Substitutions in a minibinder against a group II intron maturase-specific domain

The target was a group II intron maturase-specific domain-containing protein from a Rhodocyclaceae bacterium.

Target sequence: MKRAQADLDKVHQAQEALARITSTVRSRTFYLTVHRRGASGQWSLRWRNMGVRGGHIAWSEIEGYFDRLSPQLKGWYRKINARAISLNADEQRARASVRAASGAGRFGCQVGREPE

Starting binder sequence: MSKKEYAIYILIQIYLEDLKSEFKRLRKEGKSEEEIIKASYEFLKSEMEATGPEIDYEIFAKLLKKALKE

Nothing was measured at the bench; every structure and every effect on binding came from a computational model.

Mutant 1. M48Q and A50P altered helix 2 of the starting binder, where M48 rested against target W76 and A50 grazed target V25 and S27. With these substitutions, predicted binding improved, and the mutant became the parent, the design on which later mutants were built. Q48 stayed against W76, while P50 had no stable partner. Nearby, binder E49 reached target V25 and W76, and the backbone of binder S46 hydrogen-bonded to target Q72, although binder L11 and T51 left W76 and E49 lost its bond to target S70. Helix 2 may have settled more favorably, but neither substitution could be credited alone.

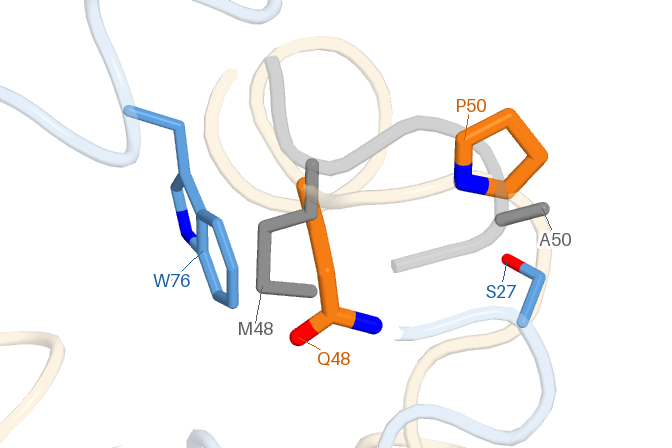
M48Q and A50P beside target S27 and W76, with old side chains gray, new ones orange and target residues blue. In every panel, a dashed line is a polar contact in that particular model; the description keeps to bonds found in a majority of the models.

Mutant 2. I14Y replaced a helix 1 isoleucine that lay against target K79 and R83. The complex was predicted to be far looser than with the parent, and the model could not place the mutant reliably. The hydrocarbon stems of lysine and arginine can cradle a compact nonpolar group, and a tyrosine ring was probably too large for this site.

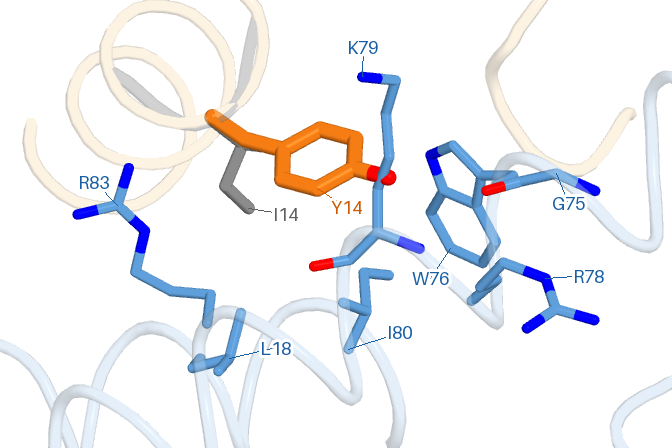
I14Y overlaid on the parent's pose, among target residues including W76, K79, I80 and R83.

Mutant 3. E49Q and T51Q changed helix 2. Binder E49 touched target V25, L73, W76 and Y77 and hydrogen-bonded to Y77. Binder T51 lay along the target loop at R26 and S27, bonding backbone to backbone with R26 and also hydrogen-bonding to S27. As for this pair, the binder ended up binding far worse in the prediction, with no dependable pose. Removing the charge at 49 or lengthening the side chain at 51 could each have upset this network.

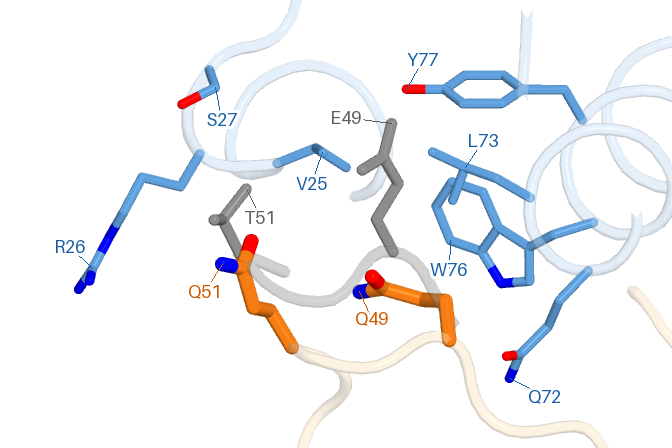
E49Q and T51Q near target V25, R26, S27, L73, W76 and Y77.

Mutant 4. Y15F removed the hydroxyl from a helix 1 ring that contacted target W76 and K79, and A61K added a charge in helix 3, away from the interface. Relative to the parent, these substitutions made a far poorer predicted binder, whose position on the target was uncertain. The missing hydroxyl might have mattered, or the lysine might have disturbed the binder's fold.

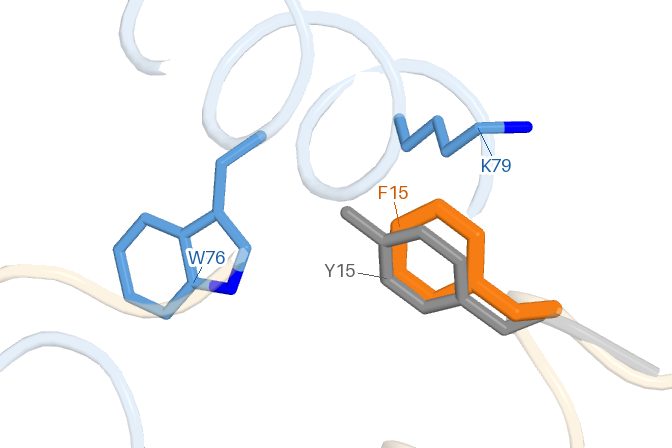
Y15F overlaid on the parent's pose beside target W76 and K79.

Mutant 5. E47A shortened a helix 2 glutamate that only brushed target Q72 and W76. With E47A, predicted binding weakened sharply, and no reliable complex emerged. Such slight contacts did not explain the loss. One possibility was that the negative charge helped at a distance, since the target is rich in arginine and lysine.

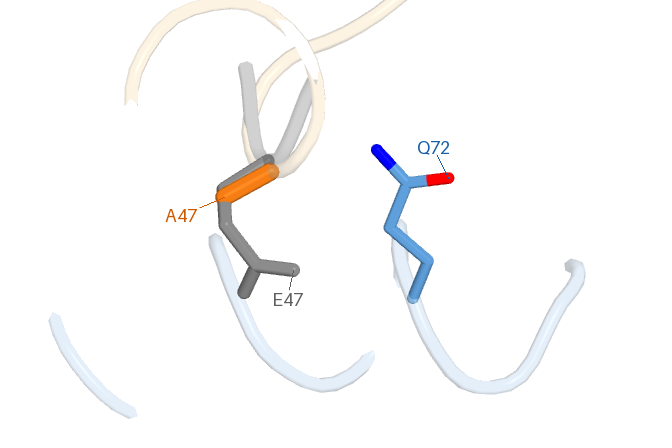
E47A overlaid on the parent's pose near target Q72.

Mutant 6. Q48R replaced the binder glutamine resting against target W76. The modelled complex was far looser than with the parent, and its arrangement could not be trusted. Arginine can stack on tryptophan, but here its length, or its positive charge near a basic target, probably outweighed any such benefit.

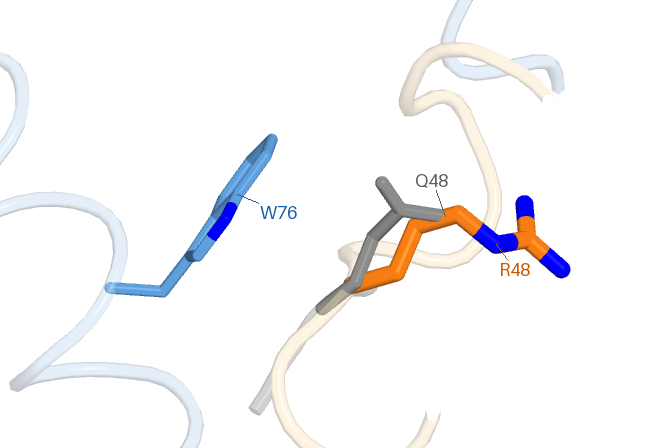
Q48R overlaid on the parent's pose beside target W76.

Mutant 7. Y6A and I10V trimmed helix 1, and P53I changed the loop after helix 2. Binder Y6 had covered target Q13, A14 and A17, I10 had touched target A14 and I21, and P53 had met target T24. As for these substitutions, the binder ended up with better predicted binding and became the parent. A6 only skimmed A17, but V10 added target L18 to its partners, and I53 lightly touched target I21, T24, V25 and W76. Binder Q48 now hydrogen-bonded to W76 instead of resting on it, and P50 met target Q72 and L73, while binder Y15 left W76 and E49 left V25. Smaller side chains may have let helix 1 sit closer, though no substitution was tested separately.

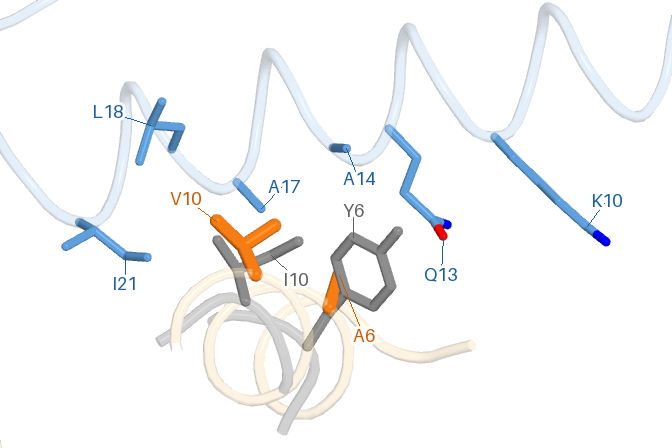
I10V and Y6A facing target Q13, A14, A17, L18 and I21.

Mutant 8. M1I, I14Q and T51E were combined. Binder M1 had no lasting contact, I14 lay against target K79 and R83, and T51 touched target V25 and W76 while keeping its backbone bond to R26. Relative to the parent, this set made a far poorer predicted binder that could not be positioned with confidence. Longer polar side chains at 14 and 51 may both have fitted badly against largely nonpolar surfaces.

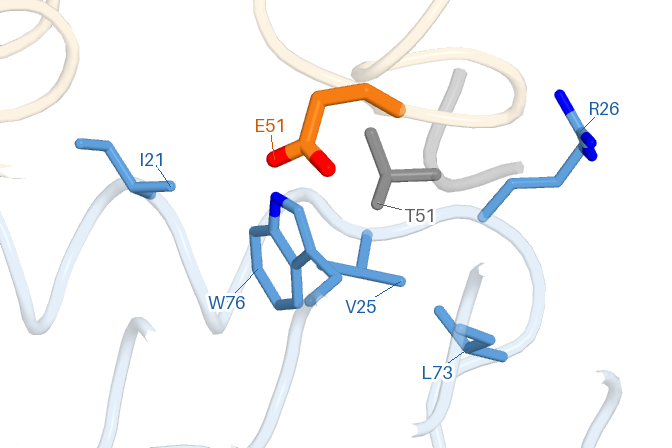
T51E overlaid on the parent's pose near target I21, V25, R26, L73 and W76.

Mutant 9. I14L exchanged the binder isoleucine against target K79 and R83 for its isomer. With I14L, predicted binding weakened greatly. L14 kept both partners and added target I80, binder I53 gained target I21, and the backbone of binder E49 bonded to target R26. However, binder K3 lost its packing with target R20, and V10 lost target A14. Moving the branch point outward may have nudged the start of helix 1 away, suggesting that shape mattered more than hydrophobicity alone.

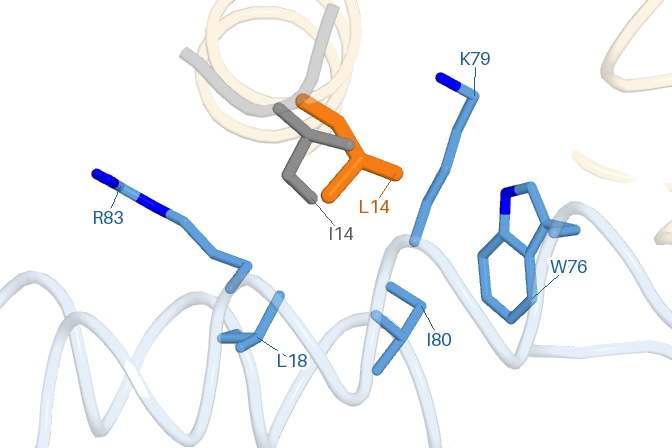
I14L among target L18, W76, K79, I80 and R83.

Mutant 10. F23I changed a helix 1 residue that had no persistent contact with the target. The complex was predicted to be tighter than with the parent, and this mutant became the new parent. I23 also stayed clear of the target, so contacts did not account for the gain. An effect on the packing of the binder's own helices was plausible.

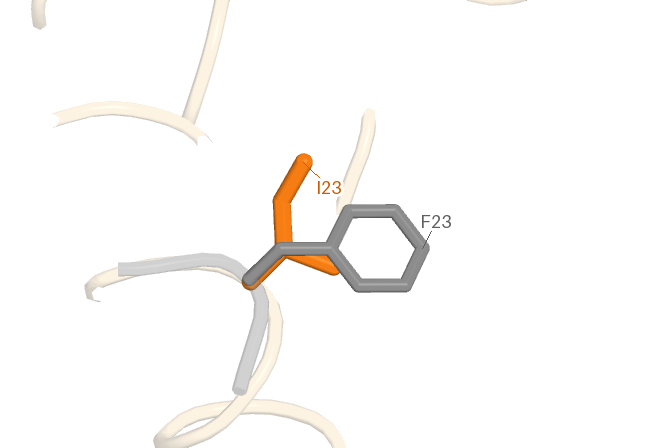
F23I, with no target residue close enough to be drawn.

Mutant 11. A6V enlarged the binder alanine now touching target Q13, and P50I replaced the binder proline against target Q72 and L73. As for this pair, the binder ended up binding far worse in the model. V6 added target A17 and I50 kept the proline's partners, but binder I53 lost target W76. These modest shifts hardly explained so large a drop; proline's constraint on the backbone may have been missed.

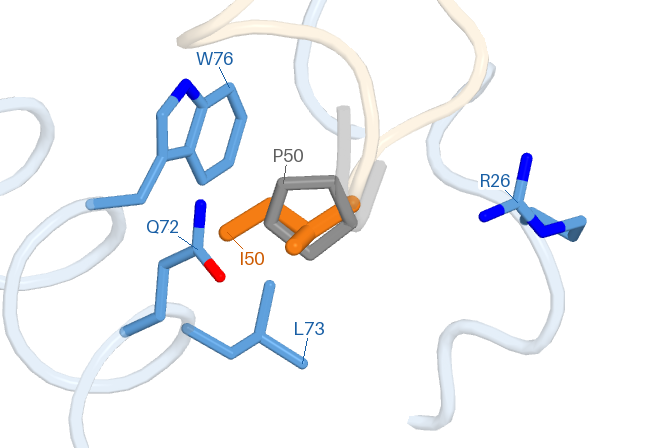
P50I near target R26, Q72, L73 and W76.

Mutant 12. Y15F was made alone, in a parent whose Y15 contacted target K79. Relative to that parent, it made a poorer predicted binder. F15 touched both K79 and target W76, while binder A6 lost target Q13. The hydroxyl therefore seemed useful, perhaps by suiting a polar edge beside the lysine, although it formed no identified hydrogen bond in the parent. This agreed in direction with mutant 4.

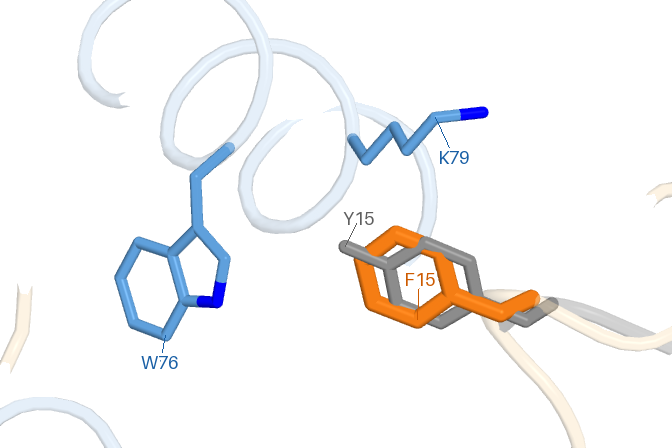
Y15F beside target W76 and K79.

Mutant 13. I14T changed the binder residue against target K79 and R83, while Y57F and E58K changed helix 3 positions off the interface. With these substitutions, predicted binding held about steady, and the parent was retained. T14 kept both partners, F57 and K58 stayed clear of the target, and binder V10 lost target A14. Threonine branches at the beta carbon as isoleucine does, which may explain its tolerance, though the other substitutions could have masked a cost.

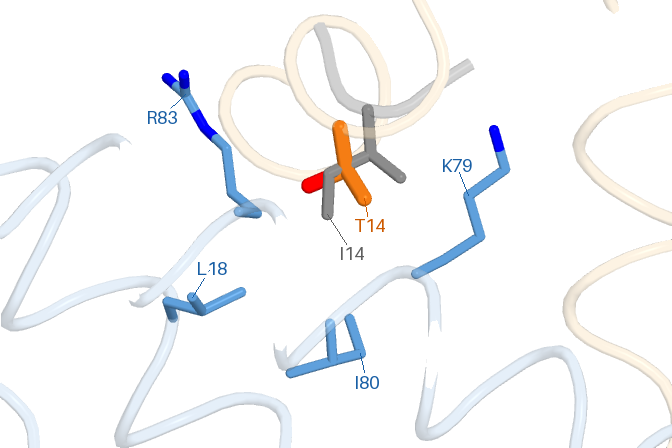
I14T among target L18, K79, I80 and R83.

Mutant 14. I8L in helix 1 and S40A and Y41L in helix 2 replaced binder residues with no regular target partners. The complex was expected to be far looser than with the parent. The new side chains made no stable contacts either, yet binder A6 lost target Q13 and I53 lost target W76. Altered packing within the binder might have shifted the helices that presented those residues.

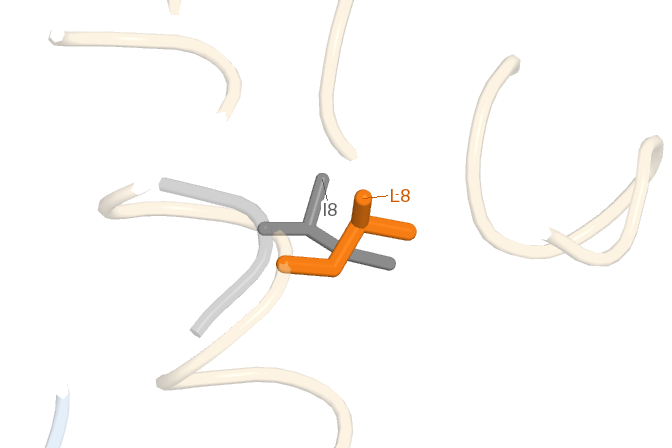
I8L, with no target residue near enough to be shown.

Mutant 15. K3R changed a helix 1 lysine that touched target R20 despite their like charges, and P50K replaced the binder proline against target Q72 and L73. As for these substitutions, the binder ended up with far worse predicted binding. R3 had no lasting partner, and K50 took over the backbone bond to target R26 from binder T51. Binder Y15 replaced Q48 in hydrogen-bonding to target W76. Target I21 lost binder A7 but gained I53, and binder Q13 reached target R83. The interface appeared to have slipped into a less favorable register.

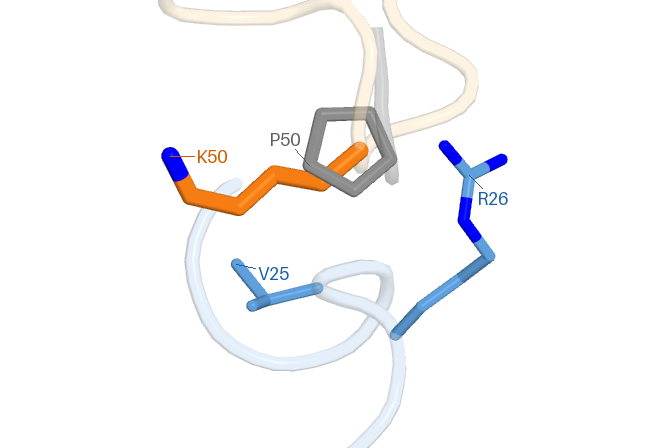
P50K near target V25 and R26, with the parent overlaid on the mutant's pose.

Mutant 16. Q13E, I14T and P50A were combined. Binder Q13 had grazed target R83, I14 had lain against target K79 and R83, and P50 had touched target Q72 and L73. Relative to the parent, this set made a far poorer predicted binder, and the pose moved. E13 now skimmed target F107, T14 skimmed target S40, R95 and R99, and A50 met target R46, while binder V10 left target I21. Since T14 had been tolerated in mutant 13, suspicion fell on Q13E, P50A or the combination.

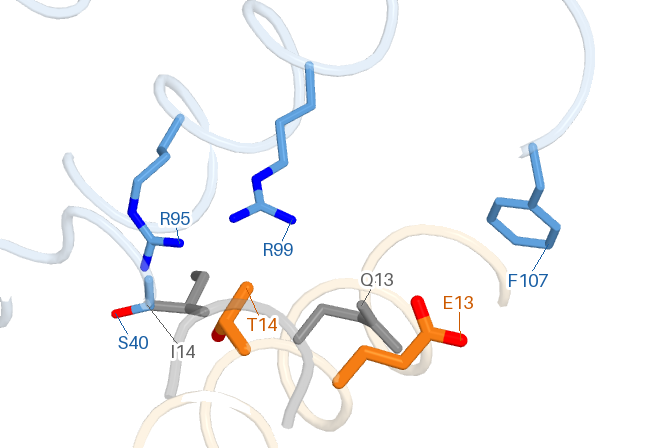
I14T and Q13E near target S40, R95, R99 and F107, with the parent overlaid on the mutant's pose.

Mutant 17. I14Q, E47L and Q48F were made together. Binder I14 had contacted target K79 and R83, E47 had brushed target W76, and Q48 had hydrogen-bonded to it. With these substitutions, predicted binding weakened severely, and the model found no convincing placement. Phenylalanine could not supply the side-chain hydrogen bond, leucine removed a negative charge, and glutamine lacked isoleucine's compact shape. Any of these could have contributed.

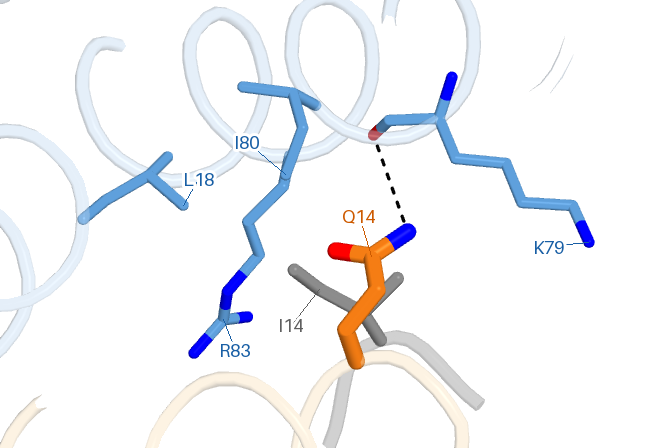
I14Q among target L18, K79, I80 and R83.

The best design overall was mutant 10, which carried Y6A, I10V, F23I, M48Q, A50P and P53I. It was predicted to bind far better than the starting binder, and its interface was modelled with confidence.

Final binder sequence: MSKKEAAIYVLIQIYLEDLKSEIKRLRKEGKSEEEIIKASYEFLKSEQEPTGIEIDYEIFAKLLKKALKE

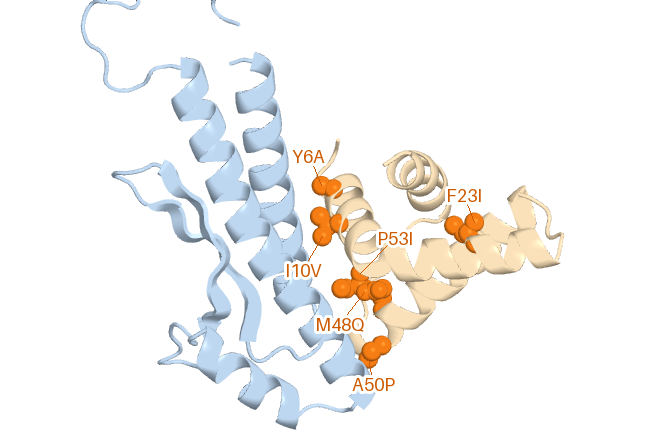
The final complex, with the target pale blue, the binder pale orange and side chains that differ from the start shown as orange spheres.

The predictions favored compact nonpolar side chains along binder helix 1: A6 against target Q13, A7 and L11 against target I21, and V10 against target A14, L18 and I21. Beside target K79 and R83, they favored isoleucine at binder position 14, with threonine tolerated in one setting, and tyrosine over phenylalanine at 15. Around target W76, the favored arrangement had binder Q48 forming a hydrogen bond, P50 against target Q72 and L73, T51 against target V25 and W76 with its backbone bonded to R26, and I53 against W76. Several of these residues arrived in groups, so their separate contributions remained uncertain.

The predictions argued against leucine or tyrosine at binder position 14, arginine at 48 and alanine in place of E47. Less directly, they disfavored glutamine at 14, longer polar residues at 51 and replacement of P50. Positions away from the target also called for care, since isoleucine at 23 improved predicted binding while the combined changes at 8, 40 and 41 greatly weakened it.